# Reworking a nanobody against a Chlamydiota thioredoxin

The starting design was a nanobody (VHH) that lay with its CDR3 loop across the active-site region of a Chlamydiota thioredoxin, supported by several framework side chains. All structures and binding outcomes here were computed rather than measured.

Target sequence: MSEFIKEILEDDFDKETRQGTMLIDFFADWCGPCRQLTPILEEVAKEVKEVNFIKINIDAAQTVAARLEITSIPTLVLLKDGKEVDRVVGLIEADDLKTFLAKA

Starting nanobody: QVQLVESGGGLVQAGGSLRLSCAASRSTVRIYRMGWYRQAPGKQRELVADITSGGSTNYADSVKGRFTIARDNAKNTAYLQMNSLKPEDTAVYYCNALAEDRPVFELWGQGTQVTVSS

Predicted starting complex, target first:
Amino acid sequence: MSEFIKEILEDDFDKETRQGTMLIDFFADWCGPCRQLTPILEEVAKEVKEVNFIKINIDAAQTVAARLEITSIPTLVLLKDGKEVDRVVGLIEADDLKTFLAKA
Amino acid sequence: QVQLVESGGGLVQAGGSLRLSCAASRSTVRIYRMGWYRQAPGKQRELVADITSGGSTNYADSVKGRFTIARDNAKNTAYLQMNSLKPEDTAVYYCNALAEDRPVFELWGQGTQVTVSS
């Protein structure tokens, strides 16, 4: 259970991601590396309060996943005011994640 | 980037057979595990079968004894032989792969419809 990462549904994606600095974790329940990433995201979220950490399950959000061309997971997408700044595919360590977030 | 090229699938009568194929494109990324998940309408995606580069296999209970997974490491290709098909096997079948060594990630293909008529 995560106090720091908000899970959103496909119908809420556009509304939730329209403004601010968002880090979006695209995941699935069957994905081992996705589970390994979760504690890393939680650790960084405690330190980087200006970024909104959200996650979306690609099995329940196939239209959004297709629109953003998500074909591998975990994928972290960094948005600023609804526009994609950059993305990372795969497991990432906390220090590298902080460096990635600084791009926004 | 690694891409998965899927083939096989289609419509078959109950009791029949199909063979799915999934080839990973050549790349510097090593593919540790390949296999299939499936998703029927209104259901969660579930594991069907997978196989490691070392040859270890894993099967869902619902397909054990009917499905056989094999892999050609030289071609980075996995094959799923599906025998004694039942209407409940009807689903979209997604080839999945686990890439090892930095980065570690999973990827999937576009999916192949398998329809088993009674």
């Amino acid at each position: 259970m995560s106090e720091f990462i908000k899970e959103i549904l496909e119908d809420d994606f556009d509304k939730e991601t329209r403004q601010g600095t968002m880090l979006i974790d695209f995941f699935a329940d069957w994905c081992g590396p996705c589970r390994q990433l979760t504690p890393i995201l939680e650790e960084v979220a405690k330190e980087v309060k200006e970024v909104n950490f959200i996650k979306i399950n690609i099995d329940a959000a196939q239209t959004v996943a297709a629109r953003l061309e998500i074909t591998s997971i975990p994928t972290l997408v960094l948005l600023k005011d609804g526009k994609e700044v950059d993305r990372v595919v795969g497991l990432i360590e906390a220090d590298d994640l902080k460096t990635f977030l600084a791009k926004a | 980037q690694v891409q998965l090229v899927e083939s096989g699938g289609g419509l078959v009568q109950a009791g029949g057979s199909l063979r799915l194929s999934c080839a990973a494109s050549r790349s510097t990324v090593r593919i540790y595990r390949m296999g299939w998940y499936r998703q029927a309408p209104g259901k969660q995606r579930e594991l069907v079968a997978d196989i490691t580069s070392g040859g270890s296999t894993n099967y869902a209970d619902s397909v054990k004894g009917r499905f056989t997974i094999a892999r050609d490491n030289a071609k980075n290709t996995a094959y799923l032989q599906m025998n004694s098909l039942k209407p409940e096997d009807t689903a979209v079948y997604y080839c999945n792969a686990l890439a090892e060594d930095r980065p570690v990630f999973e990827l999937w293909g576009q999916g192949t419809q398998v329809t088993v008529s009674s």

Numbering runs sequentially along each chain, with no antibody scheme. Binder Y37, R45 and W108 gathered around target W30, and R45 formed a salt bridge with target D59. The backbones of binder V104, E106 and W108 hydrogen-bonded to those of target L91, I73 and T71, respectively.

Each step made replacements in the parent sequence, meaning the best binder up to that point.

## Step 1: S56T, P103T and V104L

Binder S56, in CDR2, had no lasting target contact. In CDR3, P103 grazed target V89 and G90, while V104 rested on target P33. Bearing S56T, P103T and V104L, the binder was predicted to bind more strongly, and it became the parent sequence.

T103 hydrogen-bonded to the backbone of target V89 and lay against G90 and L91. L104 kept the valine's contacts, and T56 stayed out of the interface. Threonine's new bond was a plausible source of the gain, although no replacement was tested alone.

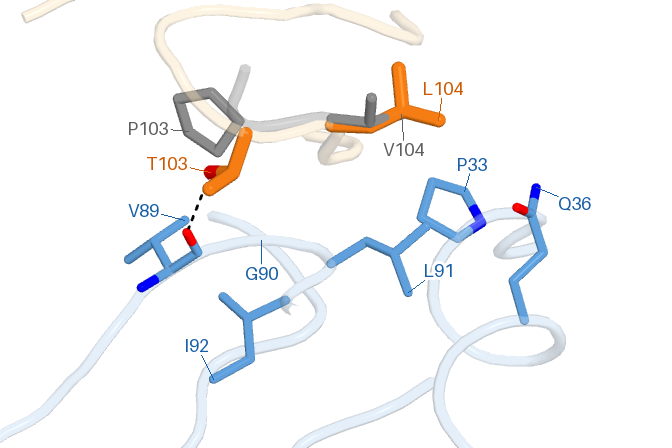
V104L and P103T near target P33, V89, G90 and L91, with old side chains gray, new ones orange and target residues blue. Here and below, any dashes link polar atoms that lie close in one sampled model; a bond that most other predictions lack is treated as absent in the text.

## Step 2: L98D and L104V

Both binder leucines leaned on target P33. Judging by the model, L98D with L104V probably impaired binding severely. No reliable pose emerged. Valine had already fitted at 104, so the likelier cause was aspartate's charge beside a nonpolar proline ring.

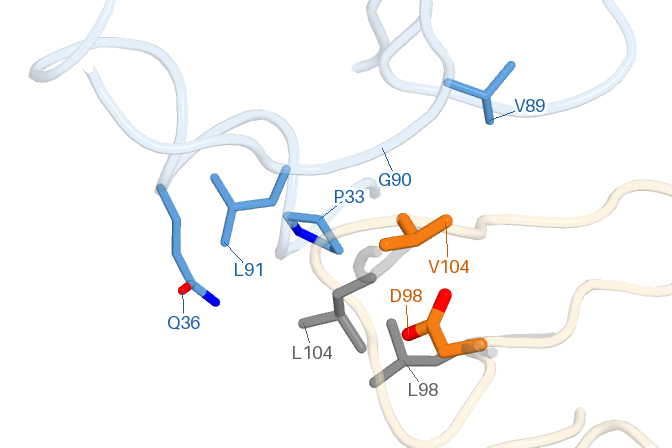
L104V and L98D overlaid on the parent's pose, near target P33, Q36 and L91.

## Step 3: L104D and F105D

Binder L104 covered target P33, and F105 lay against target S72 and V89. The L104D/F105D variant was predicted to lose much of its affinity. Its placement was uncertain, but burying neighboring carboxylates on this largely nonpolar surface would presumably strip away their water with little compensation.

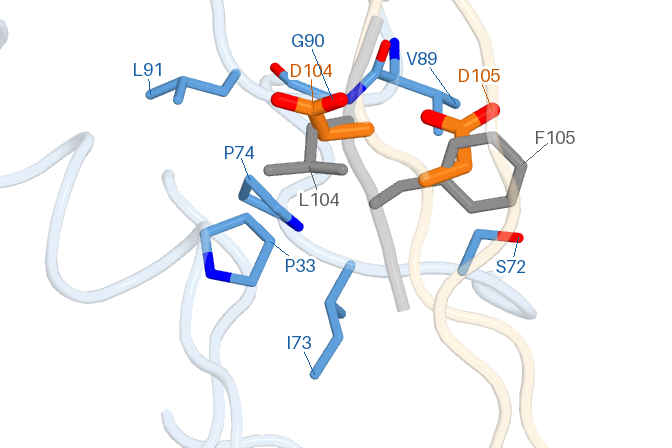
L104D and F105D on the parent's pose, beside target P33, S72 and V89.

## Step 4: L104Y and L107Y

Tyrosines replaced binder L104, on target P33, and L107, on target S72. The pair was expected to weaken the complex greatly. The model settled on no dependable arrangement. Either ring may have been too bulky for a stretch held so close to the target's backbone.

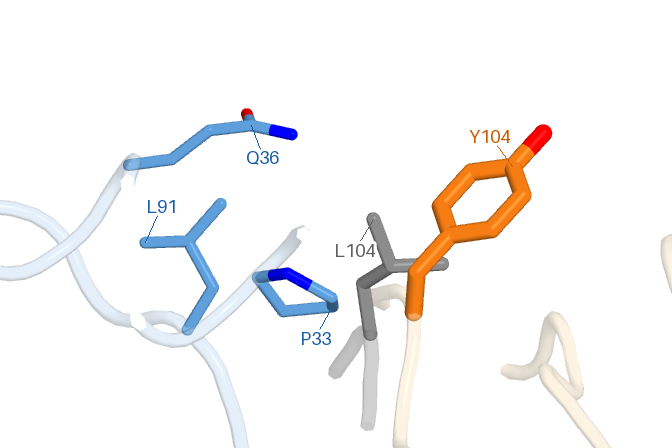
L104Y on the parent's pose, with target P33, Q36 and L91.

## Step 5: N96M and F105D

Binder N96 touched target W30, while F105 met target S72 and V89. For the N96M/F105D variant, computed affinity fell far below that of the parent sequence. No trustworthy contacts could be read. F105D was the shared suspect with step 3, though it was isolated in neither.

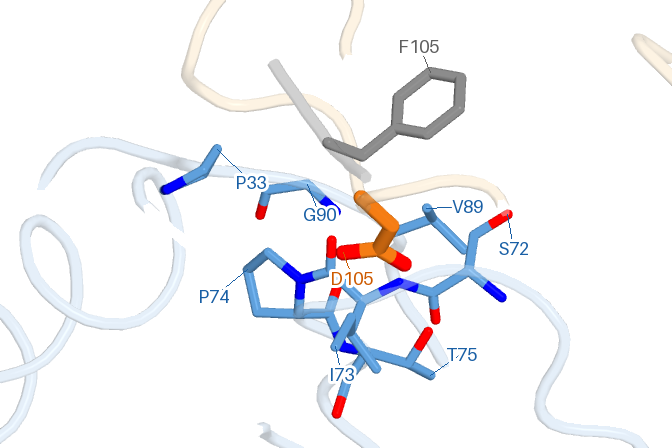
F105D on the parent's pose, near target S72, P74 and V89.

## Step 6: L98F and L104Y

Both binder leucines on target P33 became aromatic. The binder with L98F and L104Y was a much weaker predicted hit than the parent sequence. It lacked a well-defined pose, perhaps because the larger rings crowded the proline. As in step 4, L104Y had company, so the cause remained open.

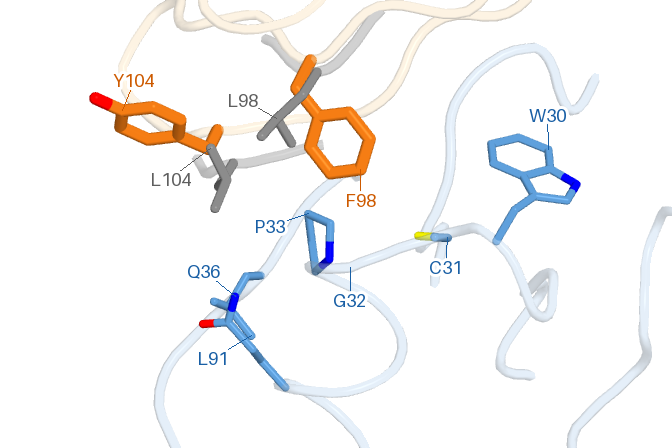
L104Y and L98F on the parent's pose, around target W30, P33 and Q36.

## Step 7: T103G, L104V and E106V

Binder T103 bonded to target V89, and L104 touched target P33. E106 nestled against target W30, C31 and P33 and hydrogen-bonded to the G32 backbone. Bearing T103G, L104V and E106V, the binder was predicted to bind far less strongly.

The model could not place it reliably. Glycine and valine removed the hydrogen-bonding side chains at 103 and 106, and either loss could have mattered.

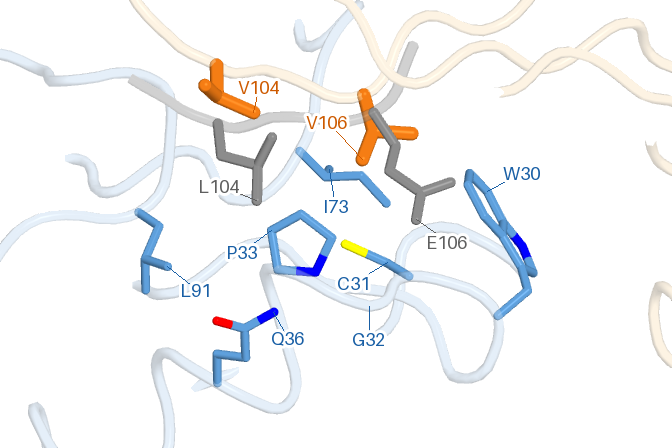
E106V and L104V on the parent's pose, near target W30, G32 and P33.

## Step 8: V29S, T103S and L104V

Binder V29, in CDR1, made no consistent contact. T103 lay along target V89 to L91, and L104 met target P33. In the model, V29S, T103S and L104V together probably made no real difference to binding, and the parent sequence was retained.

S103 kept the bond to target V89 but no longer packed against L91, while V104 preserved the leucine's contacts. A hydroxyl and a smaller aliphatic group apparently sufficed in this combination.

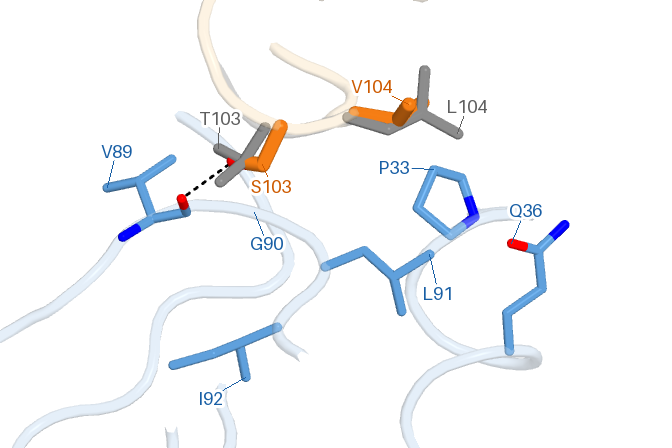
L104V and T103S beside target P33, V89, G90 and L91.

## Step 9: E106V

This replacement removed only the binder glutamate that reached the target's W30 to P33 segment. The E106V variant was predicted to lose affinity heavily. No convincing pose remained. Target G32 sits at the start of a helix, where exposed backbone NH groups suit a carboxylate, and valine presumably could not satisfy them. This replacement alone could have accounted for step 7.

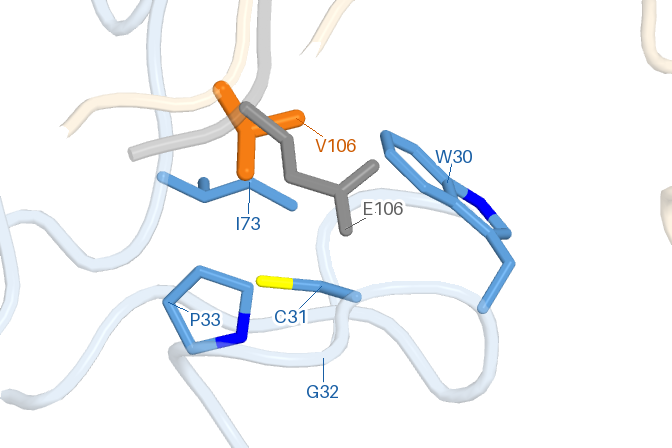
E106V on the parent's pose, facing target W30, C31, G32 and P33.

## Step 10: M34L

Binder M34, in CDR1, had no stable contact with the target. M34L was expected to strengthen the complex, and it entered the parent sequence.

L34 made no steady contact either, so the interface did not explain the gain. This position usually points into the nanobody core, where leucine might have helped support the binding face.

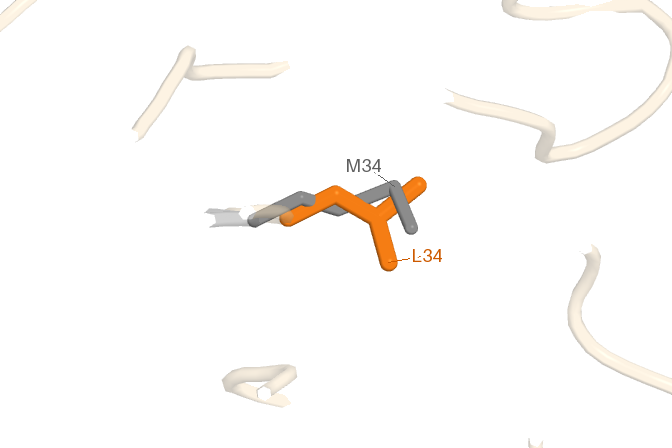
M34L in the binder, with no target residue near enough to draw.

## Step 11: E106Y

Tyrosine replaced binder E106, the partner of the target G32 backbone. For the E106Y variant, modelled affinity fell steeply relative to the parent sequence. Its binding mode was unresolved. Tyrosine can hydrogen-bond, but a neutral hydroxyl on a rigid ring probably reproduced neither the charge nor the geometry of glutamate.

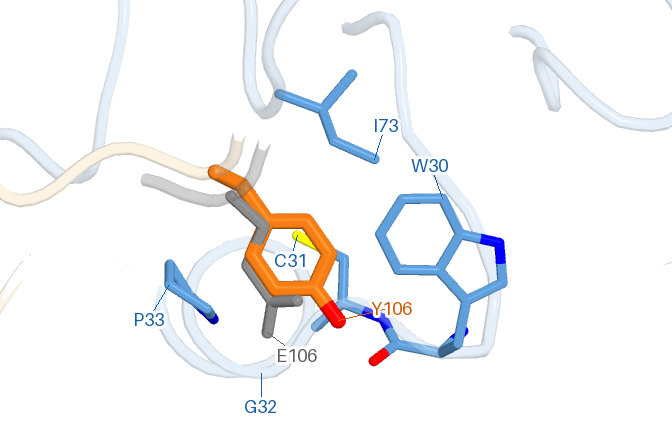
E106Y on the parent's pose, near target W30, G32 and I73.

## Step 12: V29S and L107T

Binder V29 had no regular target partner, and L107 rested against target S72. The binder with V29S and L107T was a stronger predicted hit, and both replacements were carried forward.

T107 still packed against target S72, and now hydrogen-bonded to it and to the T71 backbone. A small polar residue seemed to suit this polar edge better than leucine. S29 remained outside the interface, although an indirect contribution could not be excluded.

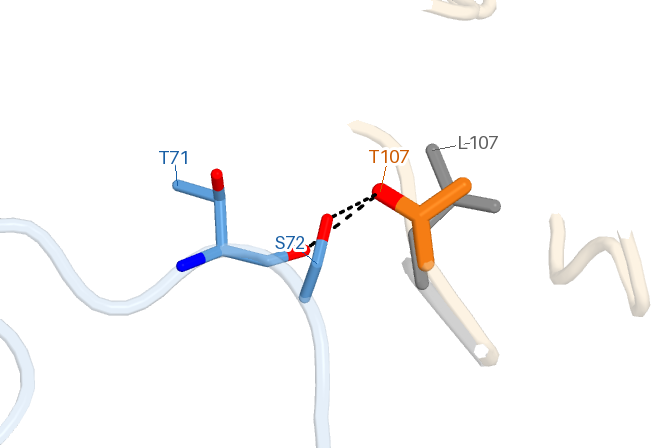
L107T beside target T71 and S72.

## Step 13: E106F

Phenylalanine took the place of binder E106, which touched target W30 and bonded to G32. Bearing E106F, the binder was predicted to bind much less strongly. No clear pose was found. Any aromatic packing against target W30 apparently could not make up for the missing carboxylate.

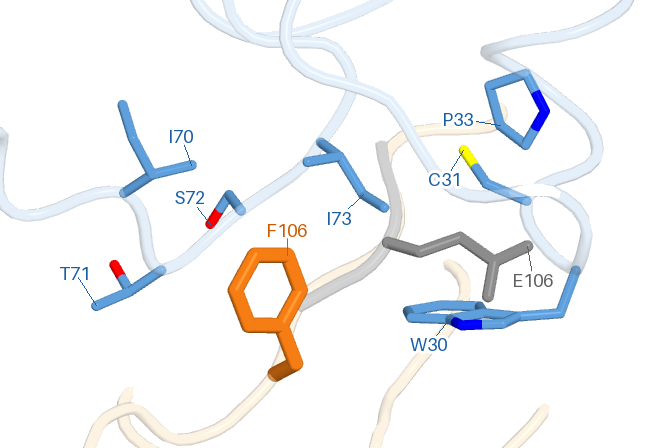
E106F on the parent's pose, among target W30, C31, P33 and I73.

## Step 14: L98I, L104F and F105R

Binder L98 and L104 contacted target P33, and F105 contacted target S72 and V89. According to the model, L98I, L104F and F105R probably impaired binding badly. The resulting geometry was too uncertain to interpret. Altered branching at 98, extra bulk at 104 or a charge at 105 could each have disturbed the fit.

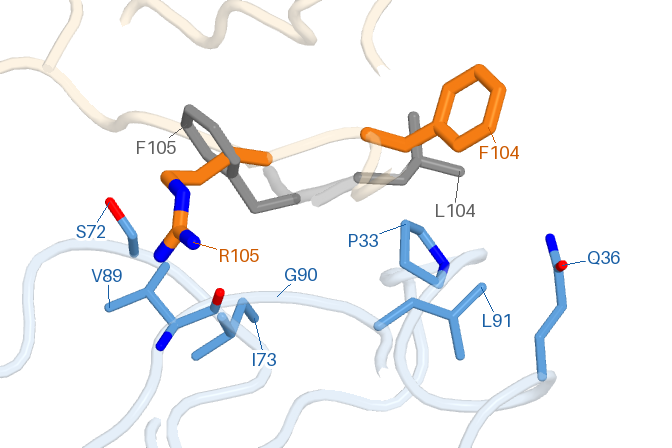
L104F and F105R on the parent's pose, near target P33, S72 and V89.

## Step 15: L98A, F105L and E106A

These replacements shortened binder L98 at target P33, F105 at target S72 and V89, and E106 at target W30 to P33. The variant was predicted to suffer a large loss of affinity. It had no credible docked position. Losing the glutamate may have been enough, with reduced hydrophobic packing possibly adding to the cost.

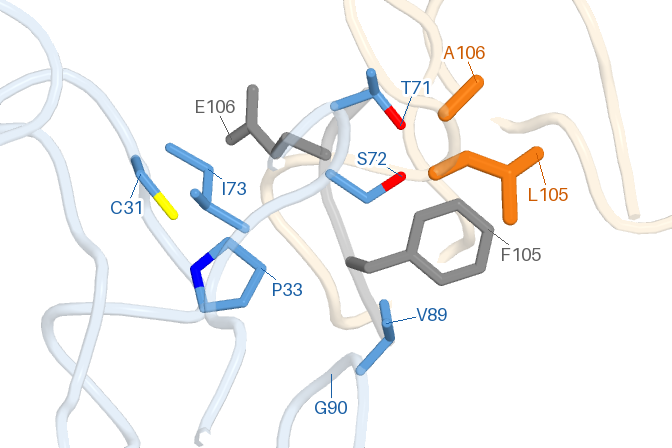
E106A and F105L on the parent's pose, by target C31, P33, S72 and V89.

## Step 16: F105I

Binder F105, spanning target S72 and V89, became isoleucine. F105I was expected to weaken the complex substantially.

I105 still reached target V89 but lost S72, and binder T103 switched its hydrogen bond from the backbone of target V89 to that of L91. Hydrophobicity alone thus seemed insufficient: the flat ring probably also kept the neighboring loop residues aligned.

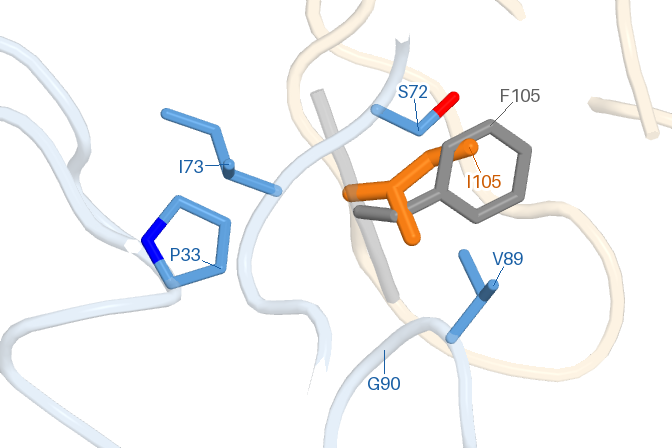
F105I with target S72, I73, V89 and G90.

## Step 17: T103S and L104V

Binder T103 bonded to target V89 and touched G90 and L91, while L104 lay on target P33. For the T103S/L104V variant, predicted affinity fell relative to the parent sequence.

The hydrogen bonds survived, but S103 lost the packing against target L91, plausibly for lack of threonine's methyl group. That same loss had carried no net cost in step 8. V29S may have offset it there, or the pair may have mattered more once L34 and T107 were present.

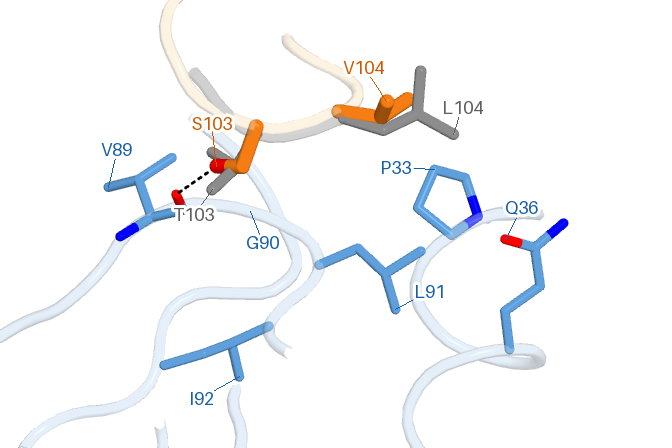
L104V and T103S near target P33, V89, G90 and L91.

## Step 18: E106R and T107V

Binder E106 hydrogen-bonded to target G32, and T107 to target T71 and S72. The binder with E106R and T107V was a far weaker predicted hit. Its contacts could not be assigned with confidence. Arginine reversed the charge at the helix start and valine removed a hydroxyl, so both may have contributed.

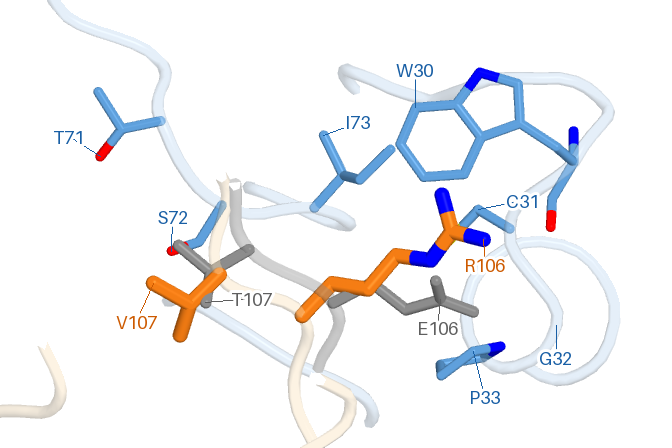
E106R and T107V on the parent's pose, near target G32, T71 and S72.

## Step 19: N96I, L104V and E106T

Binder N96 only brushed target W30, L104 touched target P33, and E106 reached target G32. Bearing N96I, L104V and E106T, the binder was predicted to bind far more weakly. No secure pose resulted. Threonine, short and neutral, probably could not stand in for glutamate, though its effect was not separated from the others.

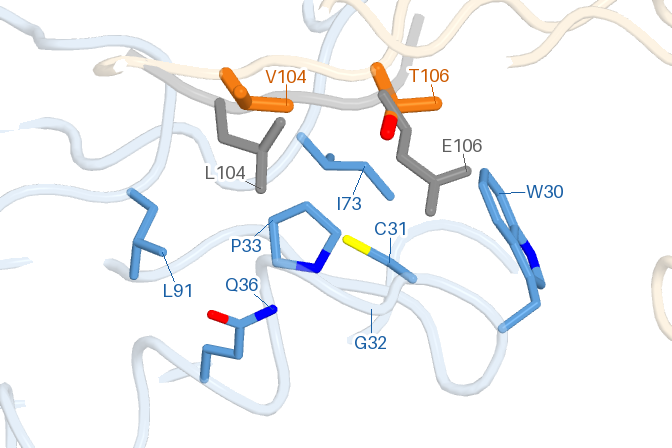
E106T and L104V on the parent's pose, beside target G32, P33 and L91.

## The best design and what this target favors

The best design came from step 12 and carried V29S, M34L, S56T, P103T, V104L and L107T. Its predicted binding was far better than that of the starting nanobody, and its interface was modelled with confidence.

Final sequence: QVQLVESGGGLVQAGGSLRLSCAASRSTSRIYRLGWYRQAPGKQRELVADITSGGTTNYADSVKGRFTIARDNAKNTAYLQMNSLKPEDTAVYYCNALAEDRTLFETWGQGTQVTVSS

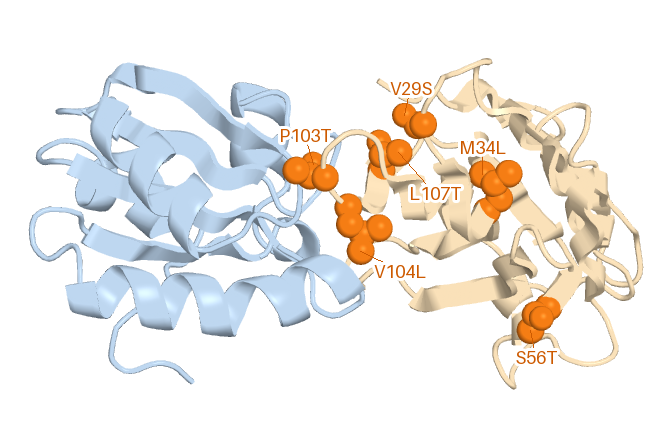
The final complex, with the target pale blue, the binder pale orange and side chains that differ from the start as orange spheres.

The predictions favored a CDR3 bonded backbone to backbone with target I73 and L91. Binder Y37, R45 and W108 still surrounded target W30, though they were never varied. The clearest preferences were for glutamate at binder position 106, facing the target G32 backbone, and phenylalanine at 105, spanning target S72 and V89. Every variant that changed either fared far worse.

Around that center, the predictions favored leucines at binder positions 98 and 104 against target P33, with valine at 104 tolerated in some combinations. Threonines at 103 and 107 combined close packing with hydrogen bonds to the target's backbone, and leucine at 34 helped without steady contact.

The predictions argued against removing the carboxylate at 106 or the ring at 105. On the weaker evidence of combined replacements, they also disfavored acidic or aromatic side chains at 98 and 104.